Client: The target is an MliC family protein from Paracoccaceae: MKRVAALMASGALASGAWAQEPATVPLDYQCENGARFALALDRQDDLIYGAILGRPVLLEHVISGSGARYAERDAADRGGRYELWMKGDEAMLNWTTGEDSLTLLSGCRIVE

The starting nanobody, numbered sequentially, is: EVQLQASGGGLVQAGGSLRLSCAASGSIFSGYAVAWYRQSPGKERELVAKSVGGLTYYADSVKGRFTISNDAAKNTVDLQMNSLKPEDTAVYYCNADPLNWWDVRGGTRNVWGQGTQVTVSS

Backbone model:
């Protein structure tokens, strides 16, 4: 808490570009049914990736009316695609096949 | 501890091909997000291609021309670059990031290899 604020005053951008900036931000969710999963948010590349139930996922930002939506691209060989809907610190994980959508996990919140 | 070594760069004429390799010294890439970035003089490093467990992402500027692939037997992640253009001239870097449940909450460490120069002449 205290160190983060003080570090921004140092002007270390010229010298310390290496290990200071985290590569990704963890999205560590616990859902209403007790399920838990964690993904990496890559803010620079605007991607979310990691593993869900041992399966790799790579999600791209999709335009949405409210909150943020990230979805897999070209997942036809898996019979559908994961979509993560995010609003604030809440999320919902869906499985979409064509126009049909199944909610796999809901009421997911960031674990603090 | 994983260490990365990028290789395969060189001088090639426009329309030509190169294959870059990123070799790892530690655990293999099947559990990692691995990526190729490039940096031209005076520009910020940009993502070229990323692989997450065989799932792939490509920047629009290289889509259809570049292919990222994983060779678990050689413990490498390769970038096949076809139909090269002068705009592809850059230093190419490989990078790896852990992708497992227990590592995400502890923060991430980008592991960068040494860059390899690709020069495409017109």
């Amino acid at each position: 808490m205290k160190r983060v604020a003080a570090l921004m005053a140092s002007g270390a951008l010229a010298s310390g570009a290496w290990a200071q900036e985290p590569a990704t931000v963890p999205l560590d969710y616990q859902c209403e049914n007790g399920a838990r999963f964690a993904l990496a948010l890559d803010r620079q590349d605007d991607l979310i990736y990691g593993a869900i139930l041992g399966r790799p996922v790579l999600l791209e930002h999709v335009i949405s009316g409210s909150g943020a939506r990230y979805a897999e691209r070209d997942a036809a060989d898996r019979g559908g695609r994961y979509e993560l809907w995010m609003k604030g610190d809440e999320a919902m994980l869906n499985w979409t096949t064509g126009e049909d959508s199944l909610t796999l996990l809901s009421g997911c919140r960031i674990v603090e | 501890e994983v260490q990365l070594q990028a290789s395969g760069g060189g001088l090639v004429q426009a329309g030509g091909s190169l294959r870059l390799s990123c070799a790892a010294s530690g655990s293999i890439f099947s559990g990692y997000a691995v990526a190729w970035y490039r940096q031209s003089p005076g520009k910020e490093r940009e993502l070229v291609a990323k692989s997450v467990g065989g799932l792939t992402y490509y920047a629009d500027s290289v889509k259809g021309r570049f292919t990222i692939s994983n060779d678990a037997a050689k413990n490498t992640v390769d970038l096949q670059m076809n139909s090269l253009k002068p705009e592809d001239t850059a230093v190419y870097y490989c990078n790896a990031d852990p992708l497992n449940w227990w590592d995400v909450r502890g923060g991430t460490r980008n592991v960068w290899g040494q860059g390899t120069q690709v020069t495409v002449s017109s």

Consultant: Every structure here, and every gain, loss or tie, is computed rather than measured.

Client: What does p.Val52Asp in CDR2 do?

Consultant: It makes binding far less likely, by the model. In the starting design, our reference, Val52 rests against the target's Tyr49 and Leu58. With aspartate there is no reliable pose, probably because burying a charge against these greasy side chains is costly.

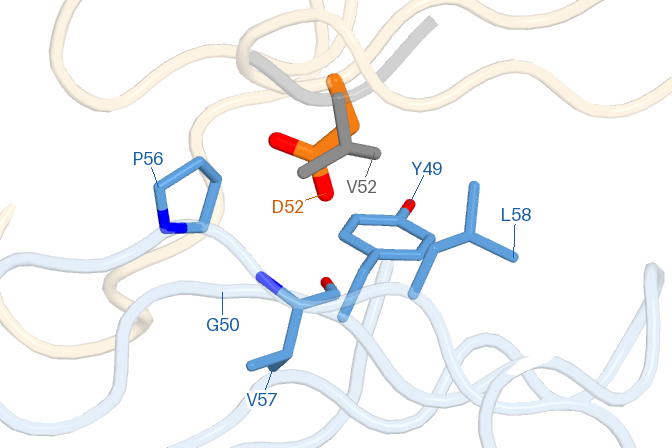
p.Val52Asp near target Tyr49 and Leu58, with the old side chain gray, the new one orange and target residues blue. The close-ups each come from a single predicted structure, whose polar contacts are dashed; some don't hold up in repeat predictions, and the text doesn't count them.

Client: And p.Lys50Gly, also in CDR2?

Consultant: The model finds this variant much less likely to bind. Lys50 forms salt bridges with the target's Asp42 and Asp45, lies against Leu47 and Tyr49, and hydrogen-bonds to Tyr49. Glycine offers neither charge nor bulk, and no convincing complex emerges.

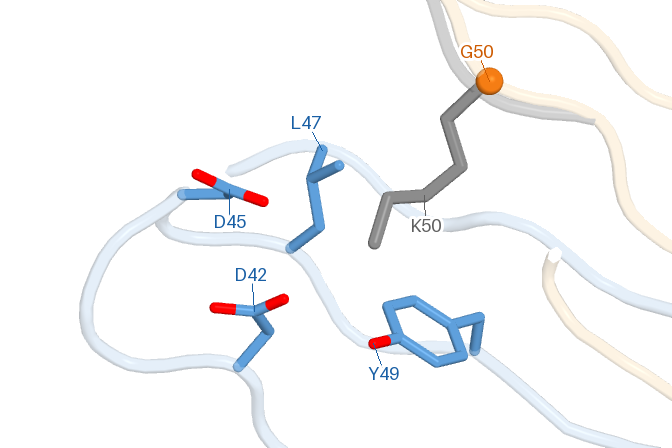
p.Lys50Gly with target Asp42, Asp45, Leu47 and Tyr49.

Client: What about p.Tyr57Gly in the same loop?

Consultant: The predicted chance of binding falls steeply. Tyr57 covers the target's Leu47, Leu58 and Glu60. Glycine presumably leaves that surface bare and loosens the loop, and the model cannot place the binder with confidence.

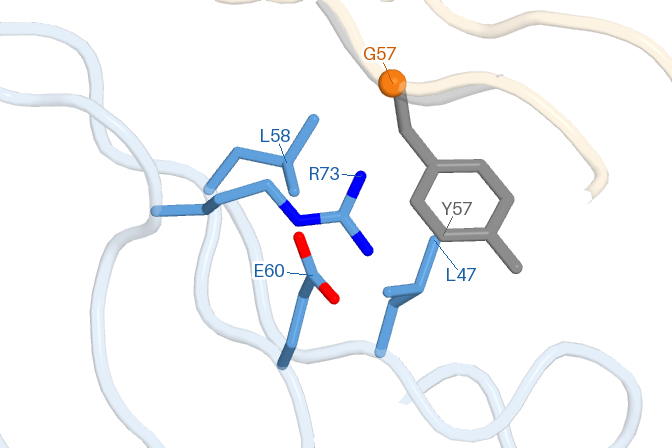
p.Tyr57Gly beside target Leu47, Leu58 and Glu60.

Client: How does p.Arg105Ser in CDR3 fare?

Consultant: Binding is about as likely as before, by the model. Arg105 pairs with the target's Asp28 but also sits near its like-charged Arg36. Serine makes no lasting contact and the pose shifts, so losing both attraction and repulsion may roughly cancel out.

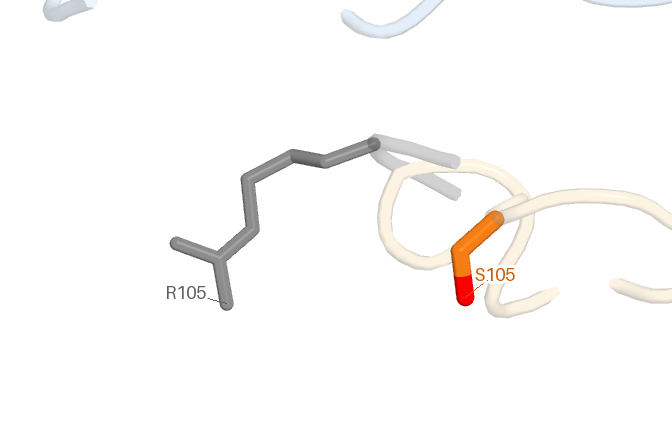
p.Arg105Ser, with no target residue close enough to draw.

Client: And p.Trp101Val, also in CDR3?

Consultant: The predicted odds hardly move. Tryptophan touches the target's Ala38, whereas valine, in a shifted pose, meets its Pro26, which the binder's Val104 gives up. A smaller nonpolar side chain seems adequate here.

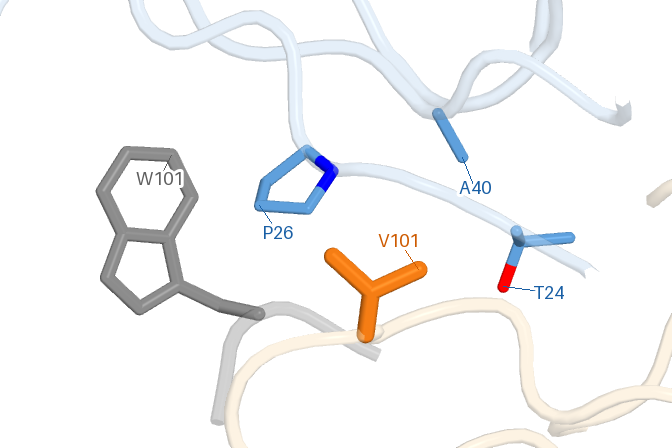
p.Trp101Val near target Thr24, Pro26 and Ala40.

Client: What comes of p.Gly53Arg in CDR2?

Consultant: The model rates it about level with the reference. Gly53 only grazes the target's Pro56, and arginine finds no steady partner. As the pose adjusts, the binder's Asp97 trades its hydrogen bond to target Tyr49 for one to the Ala23 backbone.

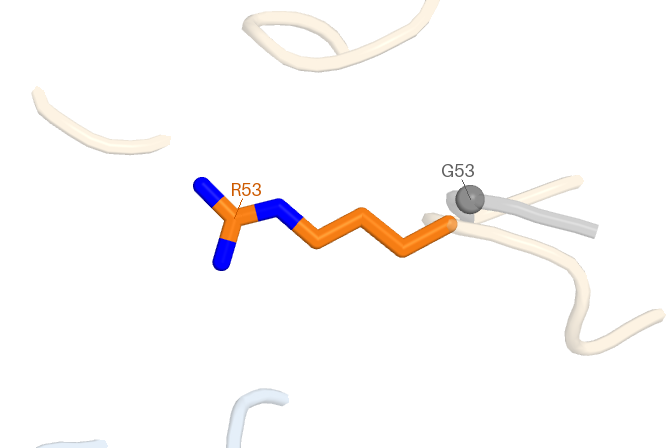
p.Gly53Arg, with no target residue within drawing range.

Client: What happens with p.Ala33Met in CDR1?

Consultant: It is no more or less likely to bind, by the model. Both side chains touch the target's Tyr49, but with methionine the binder's Asp97 and Leu99 lose their hold on that ring. The added bulk appears to rearrange contacts without benefit.

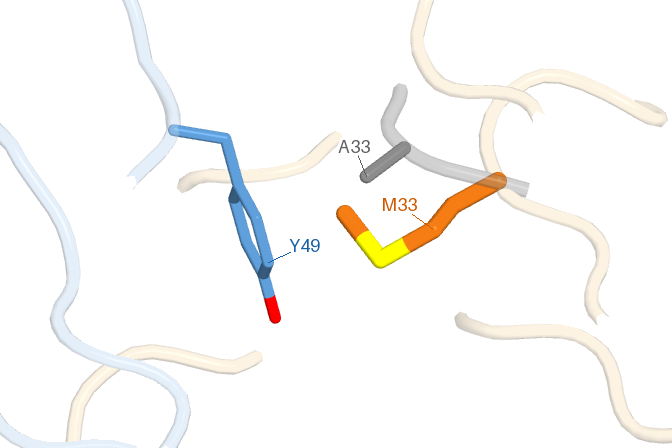
p.Ala33Met beside target Tyr49.

Client: And p.Asp97Thr in CDR3?

Consultant: Predicted binding is essentially unchanged. Aspartate hydrogen-bonds to the target's Tyr49, while threonine merely brushes Ala23, Thr24 and Tyr49. That bond looks dispensable, perhaps helped by the binder's Trp101 reaching target Pro26.

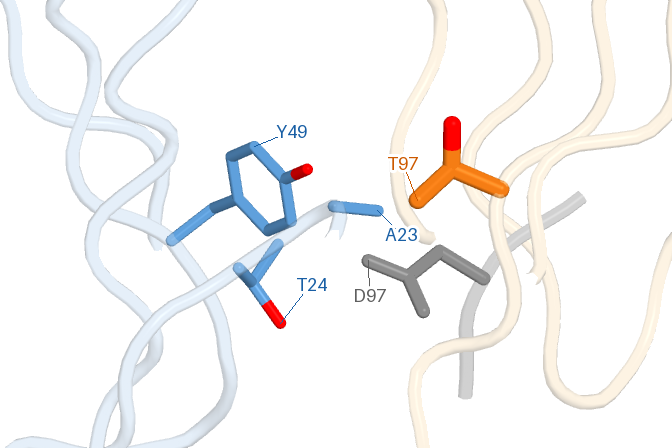
p.Asp97Thr with target Ala23, Thr24 and Tyr49.

Client: What does p.Leu55Lys in CDR2 give?

Consultant: A design far less likely to bind, by the model. Leu55 lies on the target's Val57 and Leu58, and lysine yields no trustworthy pose. A positive charge probably suits neither this nonpolar patch nor the target's nearby Arg78.

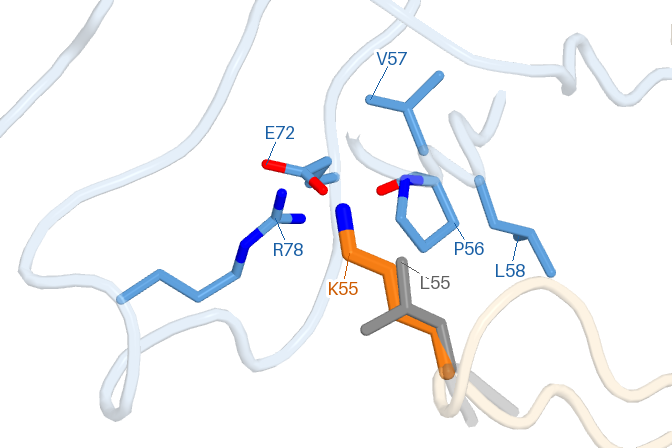
p.Leu55Lys near target Val57, Leu58 and Arg78.

Client: How about p.Tyr57Leu?

Consultant: This round is a predicted tie. Leucine reaches the same target residues as tyrosine: Leu47, Leu58 and Glu60. Taken with the glycine result, that suggests the position needs hydrophobic bulk but not necessarily a ring or hydroxyl.

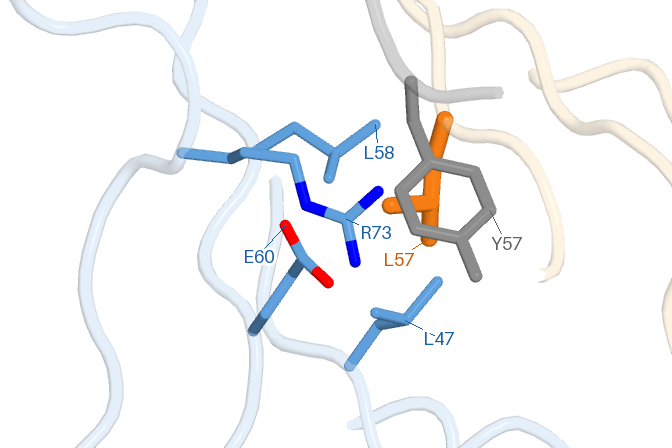
p.Tyr57Leu beside target Leu47, Leu58 and Glu60.

Client: And its neighbor, with p.Thr56Ala?

Consultant: The modelled likelihood of binding stays about the same, so the starting design remains the reference. Threonine only skims the target's Leu58, and alanine has no persistent contact. There was apparently little to lose.

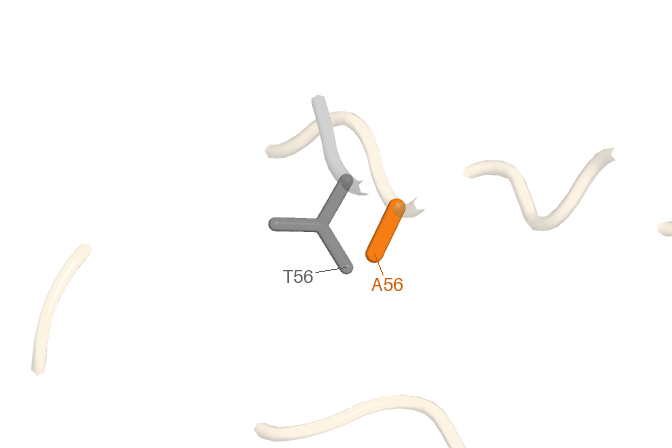
p.Thr56Ala, with no target residue near enough to show.

Client: What does p.Gly54Asp in CDR2 do?

Consultant: It makes the nanobody more likely to bind, by the model, and becomes the reference. Gly54 has no steady contact, whereas aspartate forms a salt bridge with Arg78, in a target helix. That pairing plausibly drives the gain, though the pose also shifts. The binder's Trp101 and Trp102 settle onto target Pro26 and Ala38, respectively, while its Tyr37 loses a hydrogen bond to target Asp45.

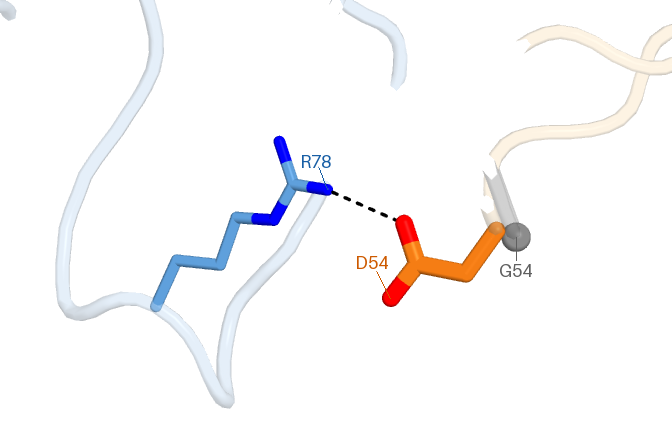
p.Gly54Asp with target Arg78.

Client: With Asp54 in place, what about p.Val52Leu?

Consultant: Binding becomes much less likely in the model. Valine here touches the target's Leu58, and leucine touches Tyr49 as well, while the binder's Leu55 moves from target Leu58 to Pro56. The contacts do not readily explain so large a drop, though the longer side chain may crowd the site.

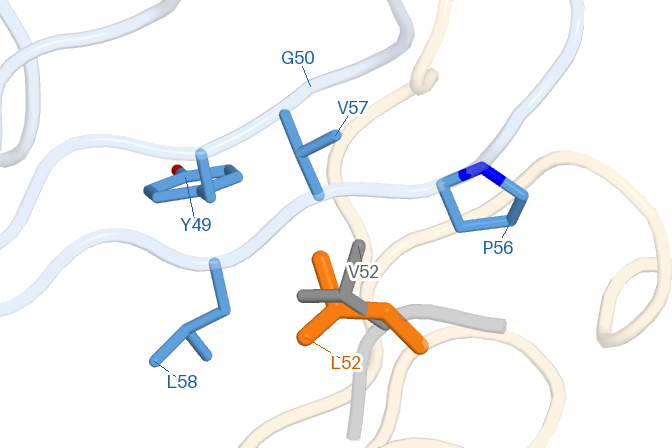
p.Val52Leu near target Tyr49, Pro56 and Leu58.

Client: And p.Ala33Val?

Consultant: The model sees little difference from the reference. Valine stays against the target's Tyr49, as alanine does. The binder's Asp97 lets go of that ring, while its Tyr37 and Lys50 regain target Asp45 and Asp42, respectively, which may even things out.

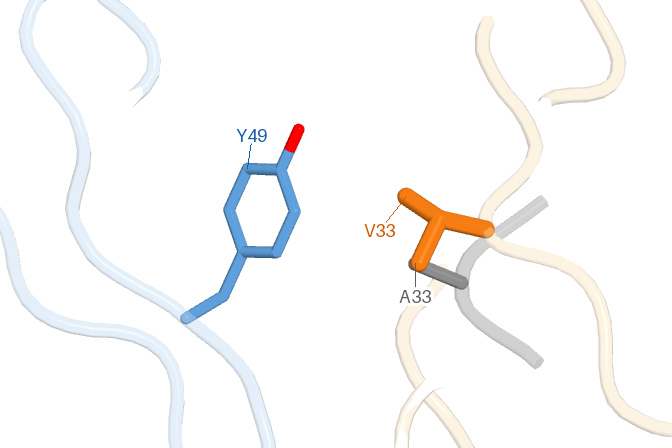
p.Ala33Val beside target Tyr49.

Client: What follows from p.Asn110Leu in CDR3?

Consultant: That variant is less likely to bind, by the model. In the current reference, Asn110 sits against the target's Pro22. Leucine keeps no stable contact and the pose moves, so a small polar residue may fit this edge better.

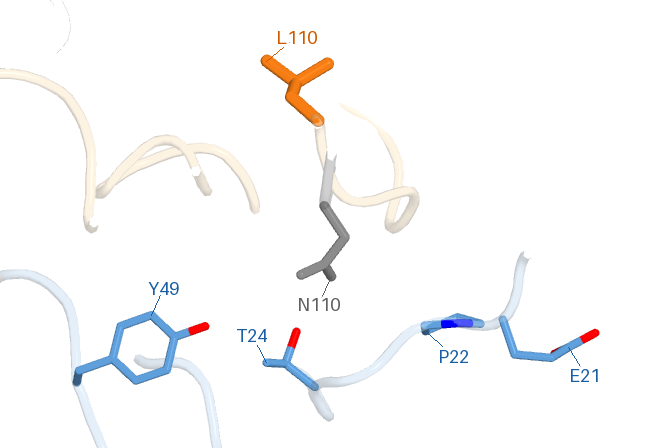
p.Asn110Leu near target Glu21, Pro22 and Thr24.

Client: And p.Leu55Ala?

Consultant: The predicted chance of binding rises, and the mutation is kept. Leucine touches the target's Val57, Leu58 and Arg78, while alanine retains only Leu58. The binder's framework Arg45 also gains a hydrogen bond to target Gln44. Since lysine fared badly, albeit before Asp54 arrived, I infer that a small uncharged side chain lets this loop sit more comfortably.

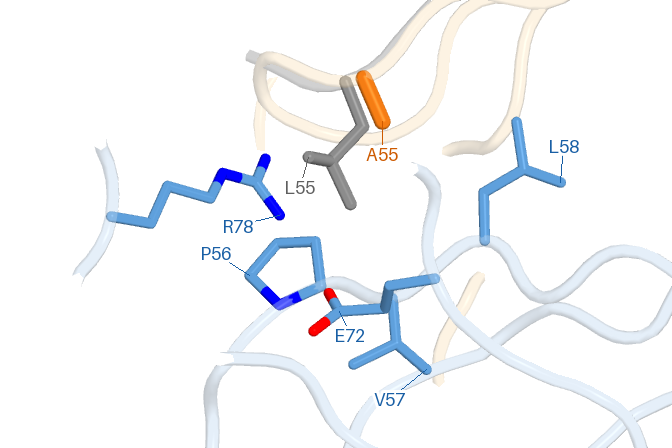
p.Leu55Ala near target Val57, Leu58 and Arg78.

Client: Which design is best overall?

Consultant: The one carrying p.Gly54Asp and p.Leu55Ala: EVQLQASGGGLVQAGGSLRLSCAASGSIFSGYAVAWYRQSPGKERELVAKSVGDATYYADSVKGRFTISNDAAKNTVDLQMNSLKPEDTAVYYCNADPLNWWDVRGGTRNVWGQGTQVTVSS

By the model, it is far more likely to bind than the starting design, although confidence in its interface is only moderate.

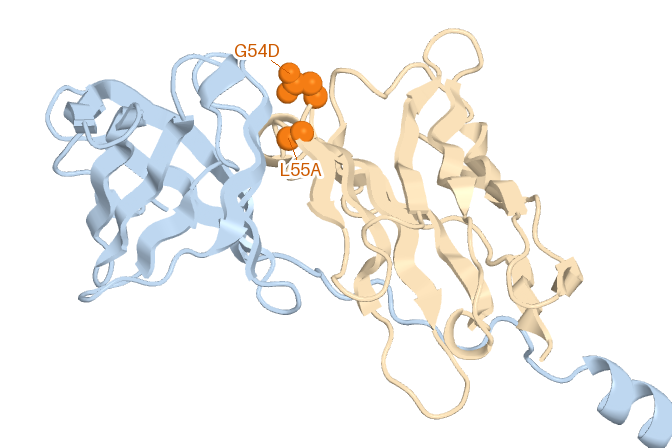
The final complex, target pale blue and binder pale orange, with side chains that differ from the start as orange spheres.

Client: So what does this target want from a binder?

Consultant: The predictions favor a close-fitting CDR2 against the target's strand residues Leu47, Tyr49 and Pro56 to Leu58. On the binder, that means valine at 52, a sizable hydrophobic residue such as tyrosine or leucine at 57, alanine at 55, and lysine at 50.

Aspartate is favored at binder position 54. Its salt bridge to target Arg78 does not persist in the final pose, however, nor do those of the binder's Lys50, so charge pairing may be only part of their value.

CDR3 adds nonpolar contacts around the target's Pro26, Ala38 and Pro56. Binder positions 33, 53, 56, 97, 101 and 105 tolerate the replacements tried, without predicted gain. The predictions argue against aspartate or leucine at 52, glycine at 50 or 57, lysine at 55, and leucine in place of Asn110.